Mutational analysis of a minibinder against a Clostridium celatum PAS domain S-box protein

The target was a PAS domain S-box protein from Clostridium celatum, possibly a single domain of it.

Target sequence: MLESTNTENQNYLQYFFDISVELMAIIDINNKFKRVSKSWTDILEWNEEELLDSNWDKFIHVDEIDTIKKFIADIYIKKEIRNTKIKFKCKDEKYKWIECNIKYIESNKIFIVSGRDVTESLLIKEEKVSYEKAIEVWC

Starting binder sequence: MSKKSRKEAEKLLRNVEKEAEKHMEKHYKEFEKLLRQDKDFSKEEQEEILKELRELMENNFKEFMNMAEAYIYSLLQ

Folding the sequences together gives this model.
């Protein structure tokens, strides 16, 4: 039911704005961050100095490393990978799910990355599915 | 679904789209400024990178709006 107050409408807008922040990066063929947008620092809390010239796998949850190596191989062949959720390590030792679109630009020998933090969106979706399953069992 | 509730959902979606588009343009402009100051790339390389980045960001925006629409209309249920 969407007969909400102005305050509830502002809460929905704020929620969507919070999840619309774009993480942008350029990664070289040696798998090092060459350029990062400010959002990487804002969301993952790593300083720009810590990110630049570091291998991206330093900032990925260890369970993701083999999967990401496979993604990189696919990107070299297909030139692009889309809507791929990757678990990134934050400086505070917590993790965030970043949904990434990655394209390899062969002429420049770089990868461009556009991503967004979907951690809260995934938690909300999991809670809804759990409620729906409980309702099905009850009925 | 009542006509009033549908009208309110459409208004909310228009507001979300407007503000999300401003947000996307802000992020693009910030990265564009960073890249144009980058001496490692020629102007032609910068333009190719920005073109491809814009395409990726627009795909993200489309998916974001699909998610927002699905969520807002689920509230009418």
């Amino acid at each position: 039911m969407l007969e909400s107050t102005n305050t509830e409408n502002q809460n929905y807008l704020q929620y969507f704005f919070d999840i619309s922040v774009e993480l942008m990066a350029i990664i070289d063929i040696n798998n090092k961050f060459k350029r990062v947008s400010k959002s990487w620092t804002d969301i993952l809390e790593w300083n720009e100095e810590e990110l630049l010239d570091s291998n991206w796998d330093k900032f990925i949850h260890v369970d993701e490393i083999d999967t990401i190596k496979k993604f990189i191989a696919d990107i070299y062949i297909k030139k692009e990978i889309r809507n791929t959720k990757i678990k990134f390590k934050c400086k505070d030792e917590k993790y965030k799910w970043i949904e990434c679109n990655i394209k390899y630009i062969e002429s420049n020998k770089i990868f461009i990355v556009s991503g967004r933090d979907v951690t809260e969106s995934l938690l909300i979706k999991e809670e809804k599915v759990s409620y729906e399953k409980a309702i099905e069992v009850w009925c | 679904m009542s006509k009033k509730s549908r009208k309110e959902a459409e208004k909310l979606l228009r507001n979300v789209e407007k503000e999300a588009e401003k947000h996307m343009e802000k992020h693009y402009k910030e990265f564009e400024k960073l890249l144009r100051q980058d001496k490692d790339f020629s102007k032609e390389e910068q333009e190719e990178i920005l073109k491809e980045l814009r395409e990726l960001m627009e795909n993200n925006f489309k998916e974001f709006m699909n998610m927002a629409e699905a969520y807002i209309y689920s509230l009418l249920q």

None of these binders was made or assayed; all structures and effects on binding are computed predictions.

(1) Ile72Leu altered a residue in the binder's second helix that rested against target Phe16. Predicted binding was essentially unchanged, and the starting design remained the parent sequence. Leu72 made no persistent contact with the target, suggesting that the original contact contributed little.

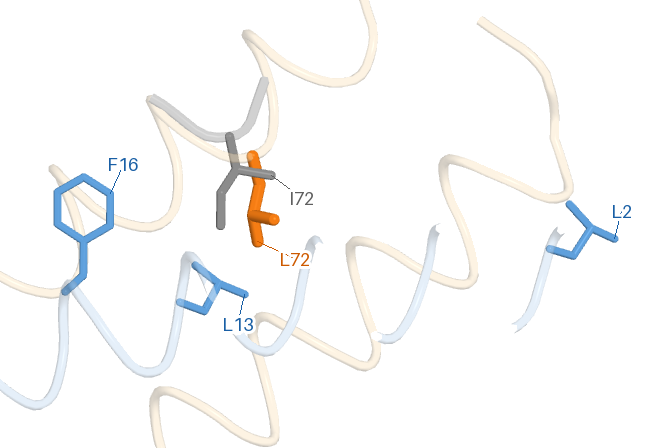
Ile72Leu beside target Leu2, Leu13 and Phe16, with the old side chain in gray, the new one in orange and target residues in blue. Each close-up shows one of several predicted models, with close polar atoms joined by dashes; the description keeps to bonds found in a majority of the models.

(2) Asn60His replaced a second-helix residue that hydrogen-bonded to target Glu22, Asn101 and Ser114. The predicted effect was neutral, and the mutation was not kept. His60 retained the bonds to Glu22 and Asn101, lay against Ser114 and bonded to the backbone of target Glu99. One polar network apparently substituted for another.

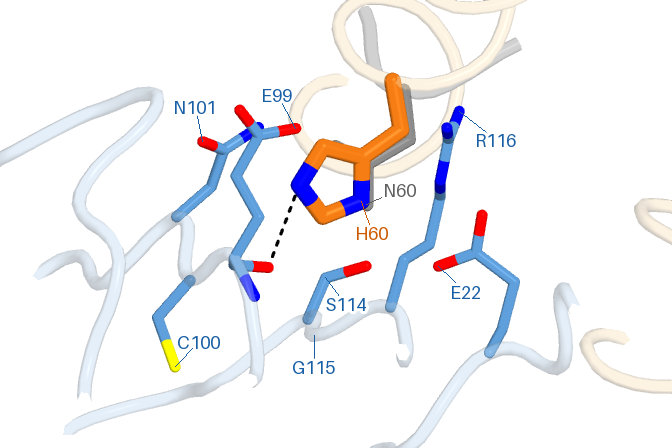
Asn60His among target Glu22, Glu99, Asn101, Ser114 and Arg116.

(3) Phe31Tyr added a hydroxyl to a first-helix ring that sat on target Met24, Ala25, Ile26 and Ser37. Computed binding went down sharply, and Phe31 was retained. The variant could not be placed reliably on the target, so its contacts were unknown. This largely nonpolar patch may lack the room or a hydrogen-bond partner for a hydroxyl.

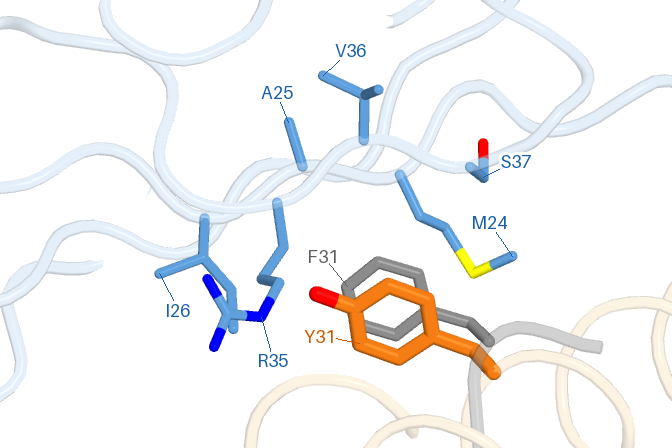
Phe31Tyr with target Met24, Ala25, Ile26 and Ser37.

(4) Glu55Asp shortened a second-helix side chain that formed a salt bridge with target Lys103. The modelled interaction got stronger, and this variant became the parent sequence. Asp55 paired with both Lys103 and Arg82 of the target, while binder Ile49 and Leu53 gained contact with target Ile112. The added salt bridge and packing probably outweighed the approach to the like-charged target Glu80.

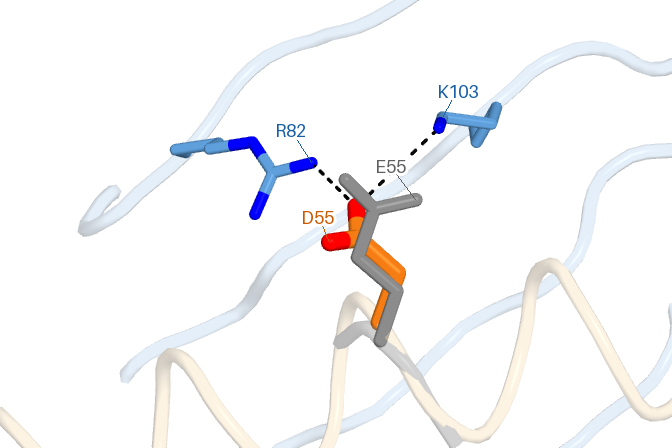
Glu55Asp with target Arg82 and Lys103.

(5) Glu19Leu removed a first-helix charge that lay against target Phe17. Computed binding held steady, and the parent sequence stood. Leu19 touched target Leu13 as well as Phe17, but binder Asn59 lost its hydrogen bonds to target Asn83 and Asn101, possibly offsetting the extra hydrophobic contact.

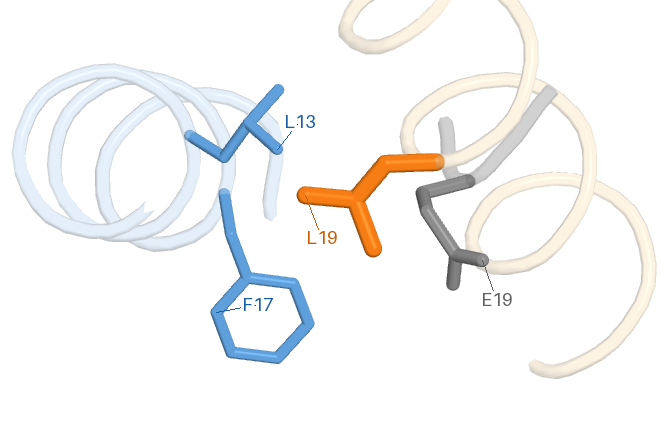
Glu19Leu next to target Leu13 and Phe17.

(6) Leu56Asp placed a charge in the second helix, where leucine covered Asn101, Ile102, Lys103, Ile112 and Ser114 on the target's strands. The mutation was predicted to destabilize the complex severely and was discarded. Asp56 formed a salt bridge with Lys103 and a hydrogen bond to Ser114 but reached neither isoleucine. These polar bonds probably could not repay the lost packing and the cost of burying a carboxylate.

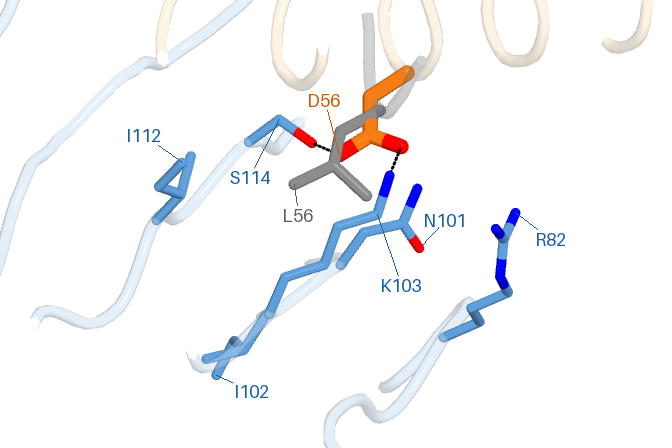
Leu56Asp among target Asn101, Ile102, Lys103, Ile112 and Ser114.

(7) Phe64Gln replaced a second-helix ring that contacted target Phe16, Ile19, Ser20 and Arg116. The modelled interaction was about as strong as before, and the parent sequence kept Phe64. Gln64 touched only Ser20, and binder His23 lost its hydrogen bond to that serine. The contacts did not explain why these losses were tolerated.

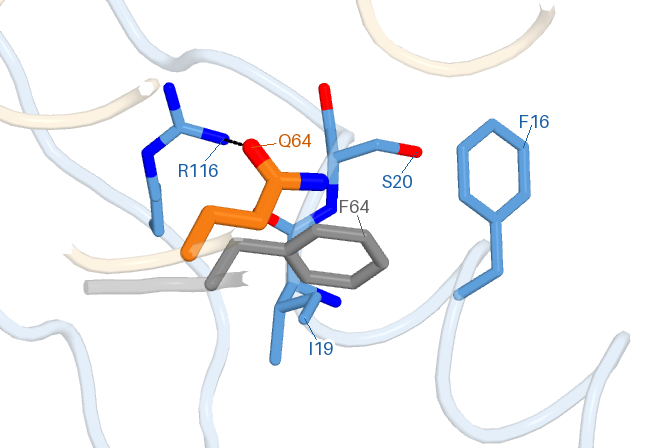
Phe64Gln with target Phe16, Ile19, Ser20 and Arg116.

(8) Tyr28His changed a first-helix residue that only grazed target Met24. No appreciable change in binding was predicted, and the variant was set aside. His28 had no lasting target contact, consistent with a peripheral position.

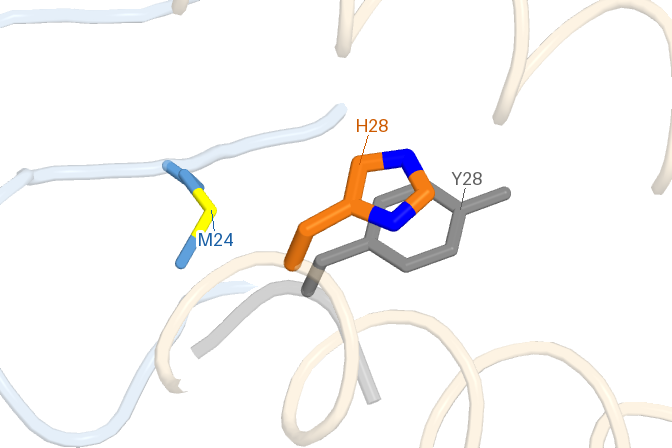
Tyr28His near target Met24.

(9) Leu53Arg+Glu63Arg altered the second helix, where Leu53 sat against target Met24 and Ile112, and Glu63 against target Asn83. The predicted effect was strongly negative, and neither mutation was kept. No dependable binding arrangement emerged. Forcing a long, charged side chain onto the hydrophobic patch at position 53 was a plausible cause, although neither mutation was examined alone.

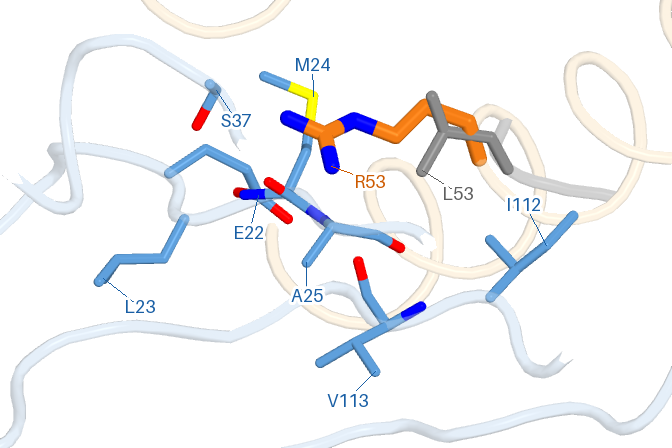
Leu53Arg, with the variant superimposed on the parent's pose, near target Glu22, Met24 and Ile112.

(10) Asp38Trp replaced a residue in the binder's interhelical loop that formed a salt bridge with target Arg35. The modelled interaction got weaker, so Asp38 stayed. Trp38 lay against target Ile26, Lys34 and Arg35, but binder Asp40 also lost its salt bridge to Arg35, and binder Phe41 left Ile26. Charge pairing seemed to suit this loop better than bulk.

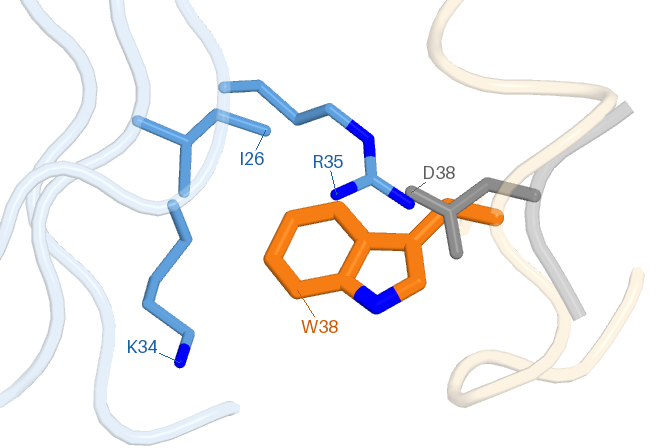
Asp38Trp beside target Ile26, Lys34 and Arg35.

(11) Ile49Ala+Ala68Gly trimmed two second-helix residues: Ile49 contacted target Ile26, Ile110 and Ile112, and Ala68 contacted target Phe16. The pair was predicted to diminish binding greatly and was dropped. Both new residues merely brushed the target. A gap over the isoleucine cluster, a helix loosened by glycine, or both could have been responsible.

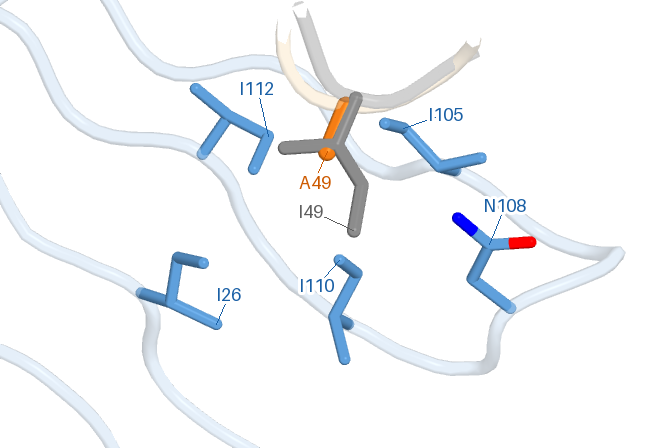
Ile49Ala with target Ile26, Ile105, Asn108, Ile110 and Ile112.

(12) Lys4Ala shortened a residue near the binder's N terminus that had marginal contact with target Glu3. Computed binding stayed level, and the parent sequence was unchanged. Ala4 did not consistently reach the target, and any attraction between the lysine and Glu3 appeared dispensable.

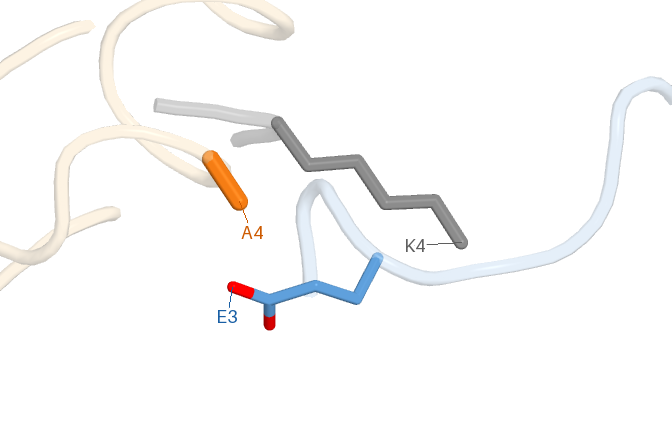
Lys4Ala near target Glu3.

(13) Leu56Tyr+Asn59Leu changed the leucine lying across the target's strands and a nearby asparagine that touched target Arg82 and hydrogen-bonded to Asn83 and Asn101. Computed binding fell steeply, and the variant was rejected. Tyr56 bonded to target Glu80 but lacked the contact with Ile112, Leu59 scarcely reached Arg82, and binder Asp55 lost its salt bridge to that arginine. An oversized ring, the missing amide bonds, or both may have disturbed this region.

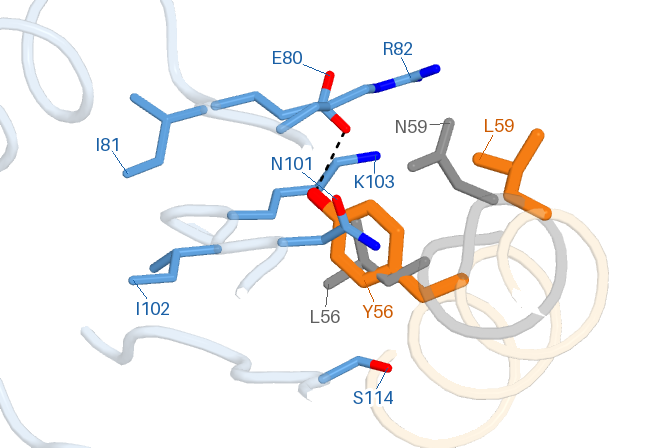
Leu56Tyr+Asn59Leu among target Glu80, Arg82, Asn101, Lys103 and Ser114.

(14) Met24Arg altered a position in the binder's first helix that had no persistent target contact. The mutation was predicted to boost binding and joined Glu55Asp in the parent sequence. Arg24 only skimmed target Glu22, while binder His23 gained contact with target Val21, and binder Phe31 with target Arg35. Attraction to Glu22 may have helped, but so slight a contact did not fully explain the result.

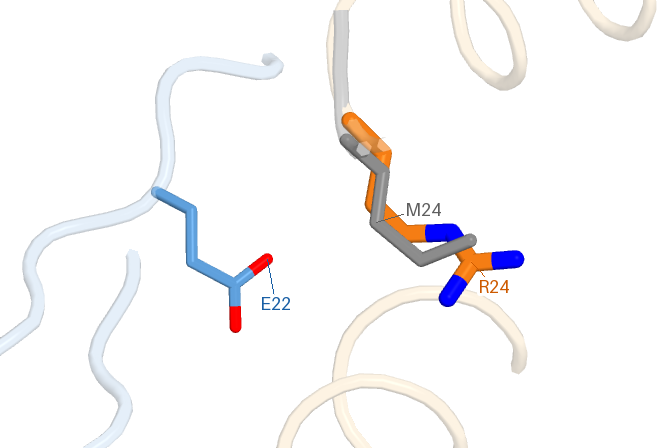
Binder Met24Arg near target Glu22.

(15) Leu53Ala+Asn60Tyr shrank the leucine resting on target Met24 and Ile112 and enlarged the asparagine that, in this parent, bonded to target Glu22 and touched Arg116. The modelled interaction became much weaker, and both mutations were discarded. Ala53 hardly reached its former partners, and Tyr60 kept only the Arg116 contact. Lost hydrophobic packing and the lost hydrogen bond were both credible causes and could not be separated.

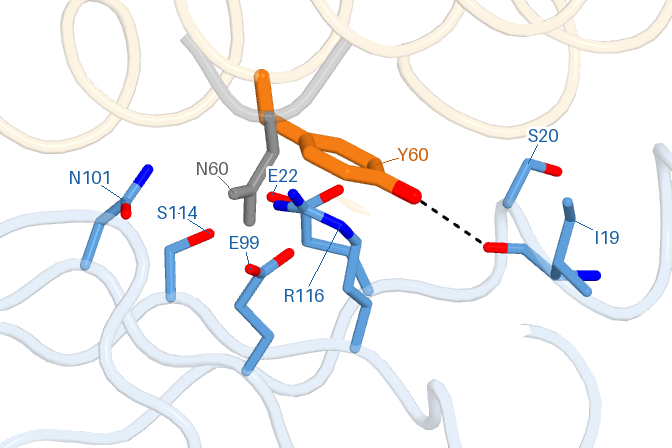
Asn60Tyr with target Glu22, Asn101, Ser114 and Arg116.

(16) Glu45Gln+Met67Phe changed two second-helix residues: Glu45 lay against target Asn108, and Met67 against target Phe16 and Ile19. The predicted effect was positive, and both were carried forward. Gln45 added a hydrogen bond to Asn108. Phe67 preserved the methionine's contacts and extended to target Ser121 and Lys125, while binder Ser74 met target Lys128. The gain could have come from the new bond, the broader packing, or both.

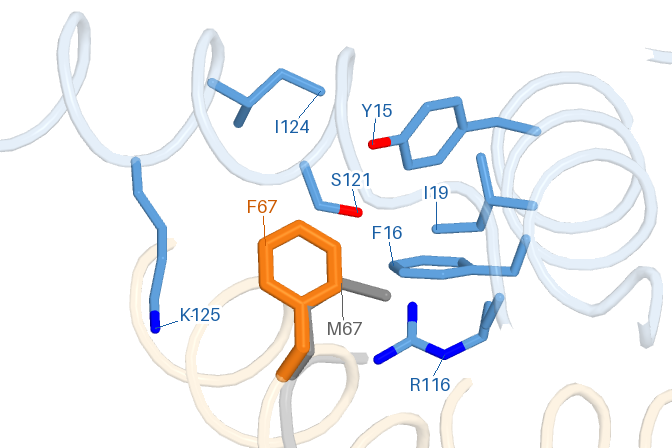
Met67Phe among target Phe16, Ile19, Ser121 and Lys125.

The best design overall was Met24Arg+Glu45Gln+Glu55Asp+Met67Phe, whose modelled interaction was far stronger than that of the starting binder.

Final binder sequence: MSKKSRKEAEKLLRNVEKEAEKHREKHYKEFEKLLRQDKDFSKEQQEEILKELRDLMENNFKEFMNFAEAYIYSLLQ

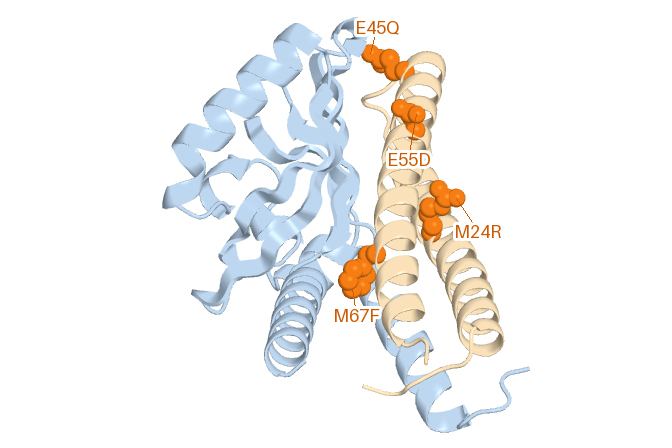
The final complex, with the target in pale blue, the binder in pale orange and the side chains that differ from the start as orange spheres.

Taken together, the predictions favored a binder that laid well-fitted hydrophobic side chains across the target's strands: Phe31 on target Met24, Ala25 and Ile26, and Leu56 on target Ile102 and Ile112. Binder Ile49 and Leu53 probably belonged to the same core, though they were changed only in double variants. Around it, the models preferred acidic residues facing target cations, with Asp38 at Arg35 and the short Asp55 between Arg82 and Lys103. They also favored Arg24 near target Glu22. Evidence from paired mutations supported hydrogen-bonding amides at binder positions 45, 59 and 60 and an aromatic ring at 67; histidine also served at 60.

The predictions argued against a hydroxyl at binder position 31, a carboxylate at 56 and tryptophan in place of the salt bridge at 38. Less certainly, they disfavored alanine at 49 or 53, arginine at 53 and tyrosine at 56 or 60. The mutations tried at binder positions 4, 19, 28, 64 and 72 made little predicted difference.